Researcher: The feature that stands out on this site is a tryptophan, the only one in the whole target. The target is an acyl carrier protein from Pseudoalteromonas, perhaps just one domain of it, and the binder is an antibody Fv. Here are the sequences we start from.

Target: MSVDRGNLTMLFVDTLKINDADLNKSFSESGGNSVLAMKFILRAKKESGLEIPMEWLFNNKPISQLIDDIHDLSL

Starting design, heavy and light variable domains: VH: EVQLVESGGGLVQPGRSLTLSCGASGFTLSDHVMHWVRQAPGKGLEWVSGIRRSSSTTGYADSVKGRFIISRDNAKNSLYLHMRSLTAEDTALYYCAKQRGSRSLLGLALDYWGQGTLVTVSS VL: QSVLTQPPSVSAAPGQKVAISCSGSTSNIGVYGVSWYQQFPGTAPKLLLYDTNKRPSGIPDRFSGSKSGTSATLGITGLQTGDEAVYFCSTIGYGFIAVLFGGGTKLTVL

Structure prediction before any mutation:
């Protein structure tokens, strides 16, 4: 089963302290930095067993696209 | 039991088109990332194209971009590679391969492969 | 040219051990795990190791893997004549969907 899109959305929203209306911005454009990226990655691992490369958070894709990528590529 | 069976290979002239098919059994093809990998005679493995599970997101090796199209038909549990403008450099055994499901996006592995279908591009 | 570099061939006697190297870069093996494939003549590749050091069911523990920095190593101990094959390393390529392969290493068991 794929990782739930709703849970991924909430993880980004909680980590970045943003609204889900702003998911068309990148992690960096939403105020993300290395500290927040590490928090996101550690929570994803702890809560879902999901291991995400840190560089994905800095590849300038919109967060909505990152959610799609993670959902489509994980099980 | 997971099986992948490629078909549609053959001898074609340069500049022509060919469509390869890969029938999947033992799993739902649309639940997995799928790939085409080719191997020229006596040579190594070359990734050609991939398609994601729940989207139309696709990827292509530079050597085939603009000429090859990967697609799938969920009702037939089948993967396709539509090849256009073939050249001698496209001569290879073409494998269909399934990506192993994982919650780790730190690695990628192709856990099941078909037997391959041979494409020969020659005058 | 392969992005991942492997020696073209290695050889050793039955019962001995070998190591097959795979050299990449900071943008591939430096970030991602490595998988290894075994290919006998006339057959499709078979997944031998994934996530650098994990064995699928049915692969004996005399096959092992590791990585350090931008390089990975497949180790094979207790060599058997049936291990004679070509071995490919692989990792994640650009764009989250591309797959990189090494050029392959032919193992000869003499």

What surrounds that tryptophan, W56?

Modeller: Residues with an H: or L: prefix belong to the binder, numbered straight along each chain; those without one belong to the target. In the starting model, H:L105, L:Y32 and L:F96 all contact W56. Beside it runs a strip from G49 to P53, met mostly by heavy CDR3. Further along is an acidic patch, D68, D69 and D72, with L73 and L75 close by, met mostly by heavy CDR2. There H:R52 forms a salt bridge with D69, and H:R53 hydrogen-bonds to the backbone of H71, D72 and S74. All of this is modelled: the structures and the binding outcomes come from computation, not from the bench, so whether any of these designs really binds is unknown.

Researcher: Trial 1 changes heavy CDR3, where H:L106 lies against E51 and P53. Does H:L106F improve binding, or is it a liability?

Modeller: It improves binding, in the model's prediction, so H:F106 joins the parent sequence. Leucine touches E51 and P53; phenylalanine touches both and reaches I52 as well. The likely reason is that a larger, aromatic side chain offers more nonpolar surface to this strip.

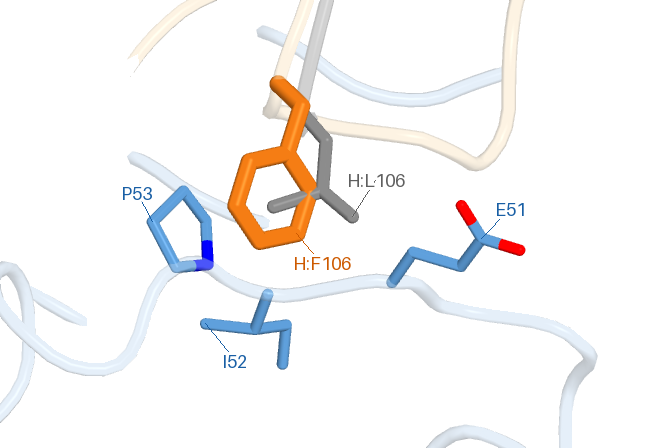
H:L106F beside the target's E51, I52 and P53, with the old side chain in gray, the new one in orange and the target in blue. The close-ups each come from a single predicted structure, whose polar contacts are dashed; the discussion ignores those that don't recur across predictions.

Researcher: Trial 2 stays in that loop. What's the binding verdict on H:G101Y?

Modeller: Unfavorable: weaker predicted binding, so the parent sequence stands. The glycine only grazes L75, while the tyrosine rests firmly on it, and H:R53 gains contact with L75 too. In exchange, H:S102 loses its backbone-to-backbone hydrogen bond with L75 and H:R52 loses its packing against D69. Perhaps the bulk of tyrosine disturbs its neighbors more than its own contact repays.

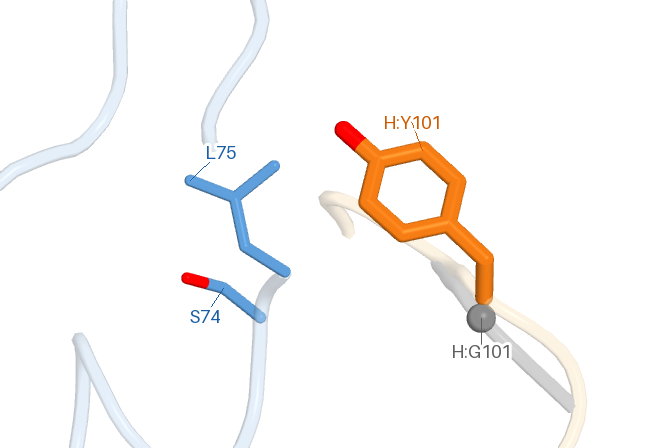
H:G101Y near the target's S74 and L75.

Researcher: Trial 3 makes four changes together: H:F106R in heavy CDR3, L:V34I in light CDR1, and L:G93D and L:F96N in light CDR3. Hypothetically, would they make this binder worse at binding the target or better?

Modeller: Worse, and by a wide margin, as predicted. In the parent, H:F106 covers E51, I52 and P53, and L:F96 covers W56; L:V34 and L:G93 have no steady contact with the target. The model finds no reliable placement for the variant, so there are no new contacts to read. Two aromatic contacts give way to polar side chains, which may well matter, but the trial cannot say which change does the damage.

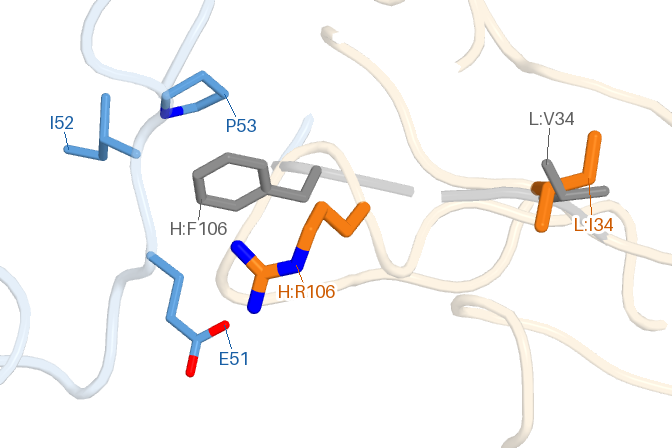
H:F106R and L:V34I, with the variant laid onto the earlier design's pose, near the target's E51, I52 and P53.

Researcher: Trial 4 returns to the leucine at W56. Does the H:L105W variant weaken or strengthen the association of the binder with the target?

Modeller: It is predicted to weaken it, severely. H:L105, in heavy CDR3, touches W56, I70, L73 and S74, and its backbone pairs with that of E51. With tryptophan there, the model no longer settles on a trustworthy pose. Tryptophan is nonpolar enough for such neighbors, so its size is the likelier problem.

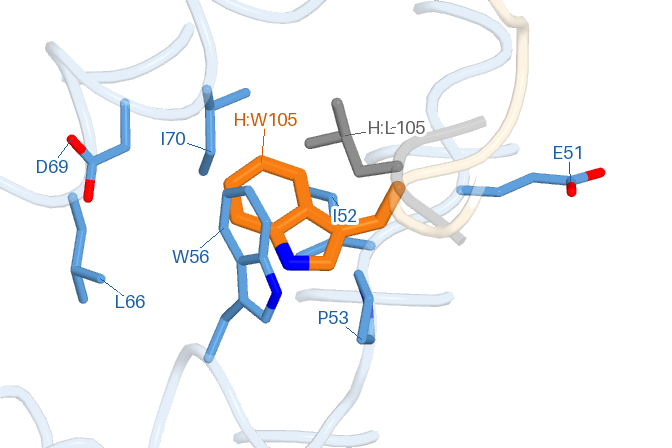
H:L105W, laid onto the earlier design's pose, with the target's E51, W56 and I70 among the residues drawn.

Researcher: Trial 5 moves to heavy CDR2. If H:T57V were the only difference from the parent sequence, would binding remain the same?

Modeller: Yes, it is expected to remain about the same, and the change is not kept. The threonine just brushes D72, and the valine has no lasting contact. H:R52 also loses its packing against D69. With so little contact at stake at position 57, a small effect is unsurprising.

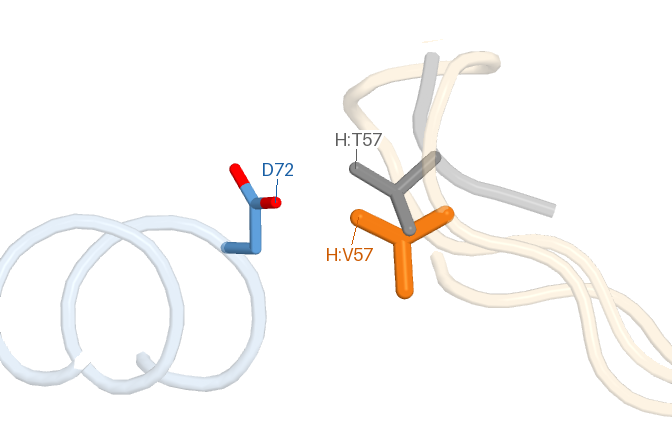
H:T57V near the target's D72.

Researcher: Trial 6 goes to light CDR1, where L:Y32 lies against P53. Is L:Y32K an upgrade?

Modeller: No, a downgrade by prediction, and tyrosine stays. L:Y32 also hydrogen-bonds to E55 and W56. The lysine keeps no steady contact, and H:R103 loses its packing on L50. Lysine's positive charge might have suited E55, but it lacks the aromatic ring that tyrosine sets against P53.

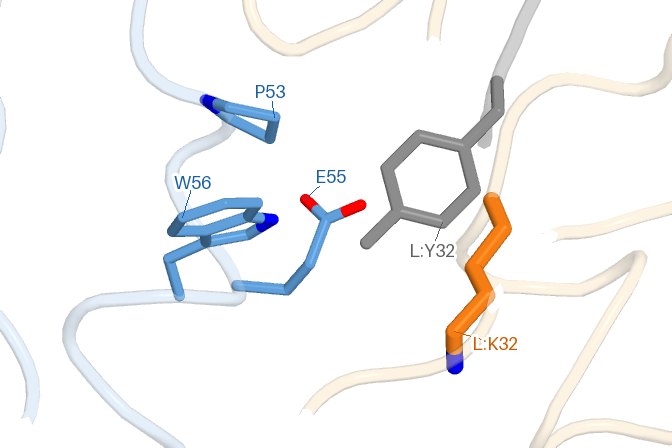
L:Y32K near the target's P53, E55 and W56.

Researcher: Trial 7 reverses a charge in heavy CDR2. Does H:R53E improve binding, or is it a liability?

Modeller: It's a serious liability, in the model's view. The arginine hydrogen-bonds to S2 and to the backbone of H71, D72 and S74, and lies along H71 and D72. The glutamate variant gets no dependable pose. A negative charge placed beside D72 should be repelled, which fits the size of the loss.

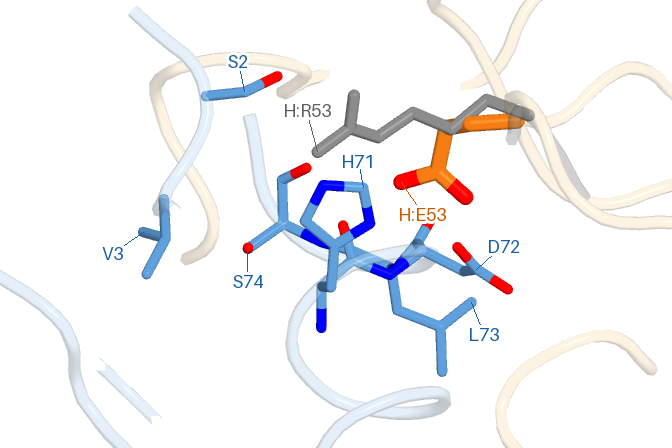
H:R53E, laid onto the earlier design's pose, around the target's H71, D72 and S74.

Researcher: Trial 8 puts the same acid two residues along, where H:S55 hydrogen-bonds to D72. What's the binding verdict on H:S55E?

Modeller: Indifferent: no real change predicted, so serine stays in the parent sequence. The hydrogen bond to D72 disappears, the glutamate finds no lasting contact, and H:R52 no longer packs on D69. Those losses would suggest a penalty; the contacts do not explain why none appears.

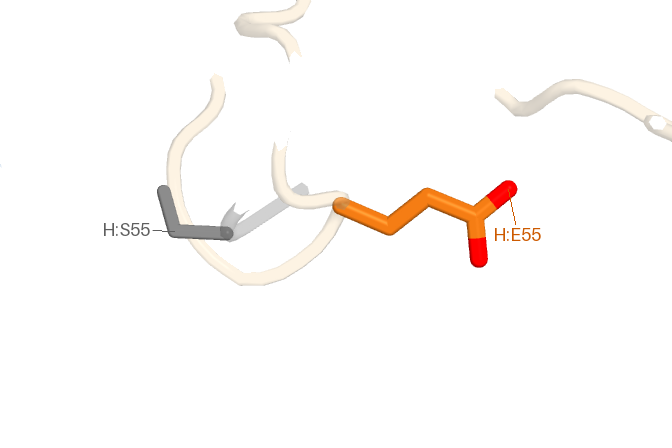
H:S55E, with the old binder laid onto the new pose and no target residue close enough to be drawn.

Researcher: Trial 9 removes the arginine that forms the salt bridge with D69. Hypothetically, would H:R52S make this binder worse at binding the target or better?

Modeller: Better, according to the prediction, and H:S52 enters the parent sequence. The arginine's salt bridge goes, along with its packing on D69 and L73. The serine hydrogen-bonds to D72 and rests on it. Around it, H:V33 gains L73, and the backbones of H:R53 and H:S54 gain hydrogen bonds to D72, though the H:R53 side chain gives up its bond to D72's backbone and L:V31 leaves E55. A plausible reading is that a small polar residue lets the rest of the loop meet D72 more closely.

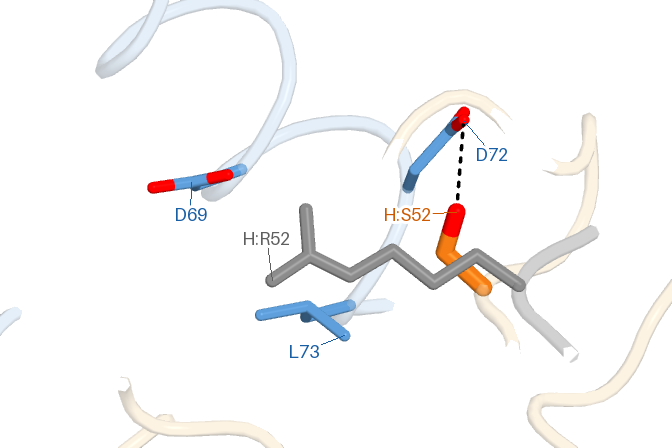
H:R52S near the target's D69, D72 and L73.

Researcher: Trial 10 strips a side chain from heavy CDR3. Does the H:R103G variant weaken or strengthen the association of the binder with the target?

Modeller: It weakens it drastically, by prediction. H:R103 hydrogen-bonds to the backbone of M1, S48 and L75, packs on G49 and L50, and pairs backbone to backbone with E51. The glycine variant has no pose firm enough to interpret. Glycine has no side chain to make those bonds, which probably accounts for much of the loss.

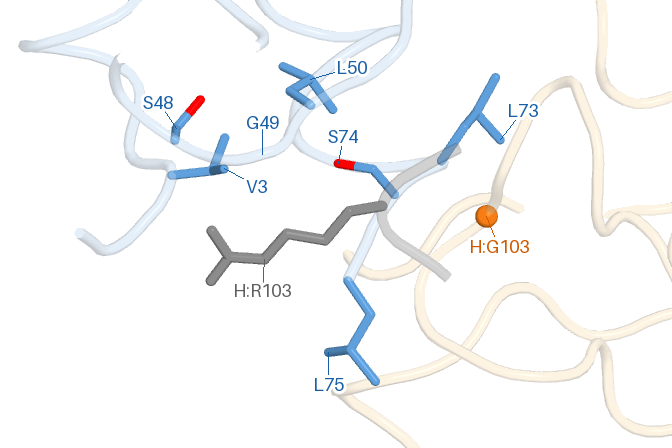
H:R103G, laid onto the earlier design's pose, with the target's S48, L50 and L75 among the residues drawn.

Researcher: Trial 11 is at H:S56 in heavy CDR2, which touches D68 and hydrogen-bonds to D72. If H:S56L were the only difference from the parent sequence, would binding remain the same?

Modeller: No, it would be expected to decrease. The leucine merely skims R5, D68 and D72. H:S54 loses its backbone hydrogen bond to D72, and H:R103 loses the one it makes to the backbone of L75. Leucine's side chain cannot hydrogen-bond, so it is probably a poor match for two acids.

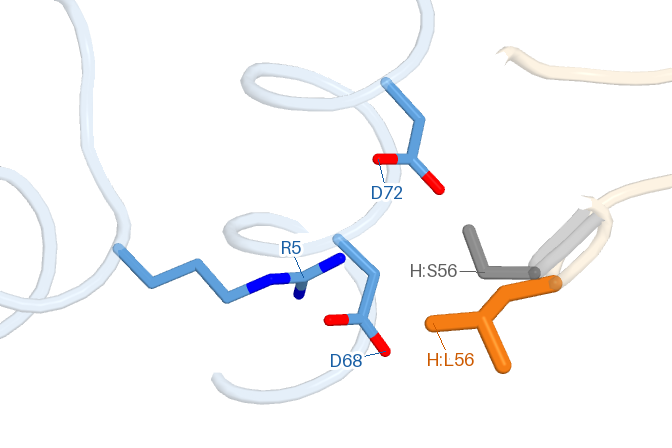
H:S56L near the target's R5, D68 and D72.

Researcher: Trial 12 revisits position 52, now a serine in the parent. Is H:S52L an upgrade?

Modeller: No, a downgrade, as modelled. The leucine touches D72 and adds L73, but the serine's hydrogen bond to D72 is gone. So are the backbone pairing of H:R53 with D72, the bond from H:R103 to L75's backbone, and L:I97's contact with L73. One more nonpolar contact seems not to make up for the lost polar ones.

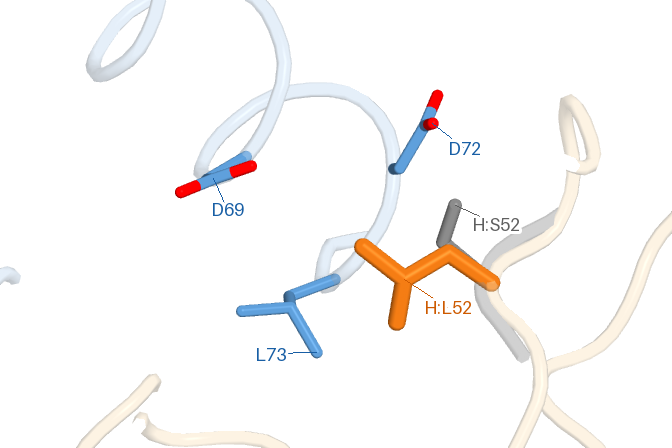
H:S52L near the target's D69, D72 and L73.

Researcher: Trial 13 combines H:S104N in heavy CDR3 with L:Y94A and L:F96M in light CDR3. Does the set improve binding, or is it a liability?

Modeller: It improves predicted binding, and all three changes are carried forward. H:S104 both hydrogen-bonds to E51 and packs on it; H:N104 only packs. Position 94 has no steady contact before or after. L:F96 touches W56 and N59, whereas L:M96 touches W56, D69 and L73. Methionine's nonpolar side chain suits W56 and L73, but no trial separates the three, so none can take the credit.

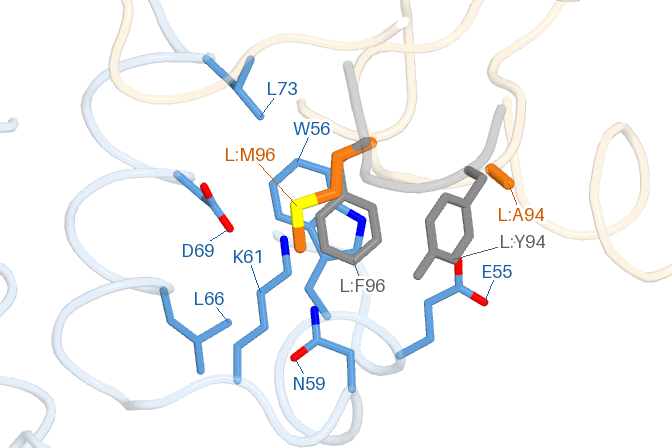
L:F96M and L:Y94A, with the target's W56, D69 and L73 among the residues drawn.

Researcher: Trial 14 also works as a set: H:S52D, H:R103F, H:N104I and L:Y32V. What's the binding verdict?

Modeller: Unfavorable: far weaker predicted binding, and no confident placement. The parent has H:S52 bonded to D72, H:R103 bonded to the backbone of S48 and E51, H:N104 packed on E51, and L:Y32 against P53 and E55 with hydrogen bonds to E55 and W56. Putting an acid beside D72 and removing the arginine's charge both look costly, but the blame cannot be divided.

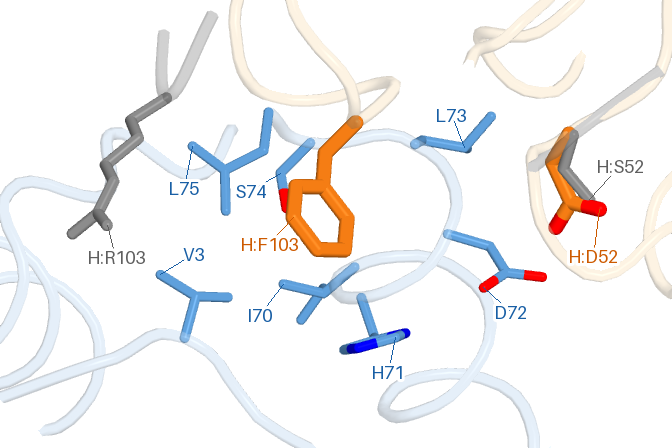
H:R103F and H:S52D, laid onto the earlier design's pose, with the target's V3, D72 and L75 among the residues drawn.

Researcher: Trial 15 brings back H:T57V, now alongside H:L29F in heavy CDR1, L:G33S in light CDR1 and L:G93T in light CDR3. Hypothetically, would this set make the binder worse at binding the target or better?

Modeller: Better, the model predicts, and all four changes join the parent sequence. Only position 57 touches the target: threonine's hydrogen bond to D69 is replaced by valine packing on D69 and L73. Elsewhere H:D31 gains L75, and H:S56 gains a backbone hydrogen bond to D72. Valine beside L73 makes chemical sense, yet H:T57V alone was neutral in an earlier parent, so the source of the gain stays open.

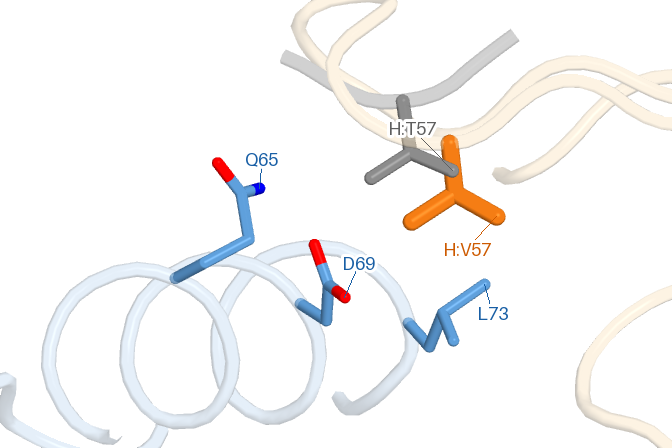
H:T57V near the target's Q65, D69 and L73.

Researcher: Trial 16 goes back to the asparagine that packs on E51. Does the H:N104Y variant weaken or strengthen the association of the binder with the target?

Modeller: It weakens it heavily, by prediction, and asparagine stays. No reliable pose emerges, so the tyrosine's contacts are unknown. Its bulk may be more than this spot accepts.

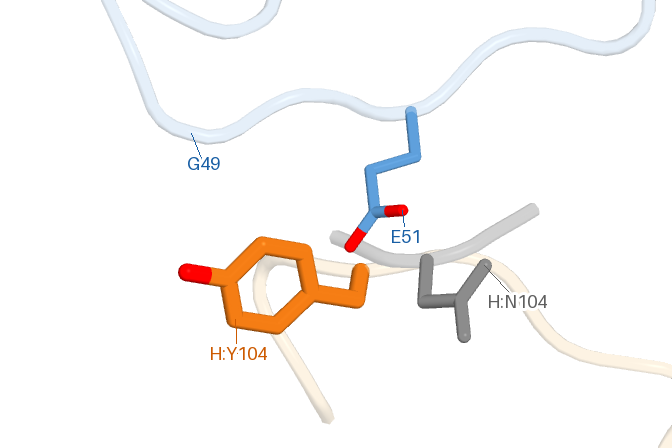
H:N104Y, laid onto the earlier design's pose, near the target's G49 and E51.

Researcher: Which design is the overall best, then?

Modeller: The parent sequence as trial 15 left it, predicted to bind far better than the start. It carries H:L29F, H:R52S, H:T57V, H:S104N and H:L106F, with L:G33S, L:G93T, L:Y94A and L:F96M.

Final design: VH: EVQLVESGGGLVQPGRSLTLSCGASGFTFSDHVMHWVRQAPGKGLEWVSGISRSSSVTGYADSVKGRFIISRDNAKNSLYLHMRSLTAEDTALYYCAKQRGSRNLFGLALDYWGQGTLVTVSS VL: QSVLTQPPSVSAAPGQKVAISCSGSTSNIGVYSVSWYQQFPGTAPKLLLYDTNKRPSGIPDRFSGSKSGTSATLGITGLQTGDEAVYFCSTITAGMIAVLFGGGTKLTVL

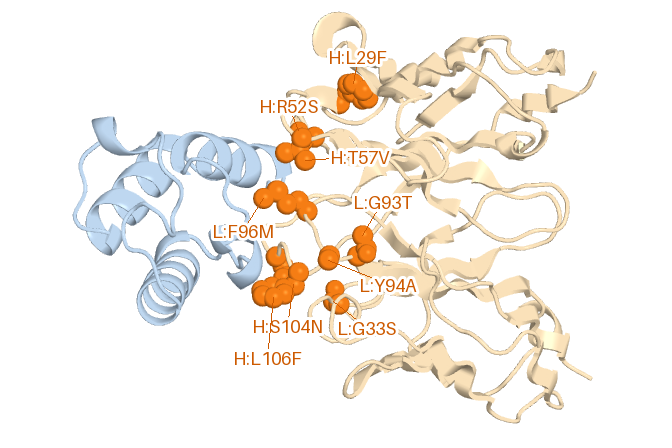
The whole final complex, with the target in pale blue, the binder in pale orange and the side chains that differ from the start as orange spheres.

Researcher: What does this target want from a binder?

Modeller: The predictions favor two arginines above all. H:R53 serves the backbone around H71 to S74, and reversing its charge is heavily penalized. H:R103 reaches the backbone of M1, S48 and L75, and glycine there is just as poor a choice.

Facing the acidic patch, they favor small polar residues at H:52 and H:56. Serine beats both arginine and leucine at 52, and leucine also fails at 56. Losing the salt bridge to D69 does no harm overall, so more positive charge is not automatically better. H:55 tolerates even glutamate, and valine at H:57 is neutral alone and acceptable within a winning set.

Around W56 and the neighboring strip, they favor nonpolar or aromatic side chains of the right size: leucine at H:105, where tryptophan is too much; phenylalanine at H:106; and tyrosine, not lysine, at L:32. Methionine at L:96 looks suitable, though it was only tried in company. What to avoid is bulk where the fit is close, as with tyrosine at H:101 or H:104, and an acid in place of H:R53 beside D72.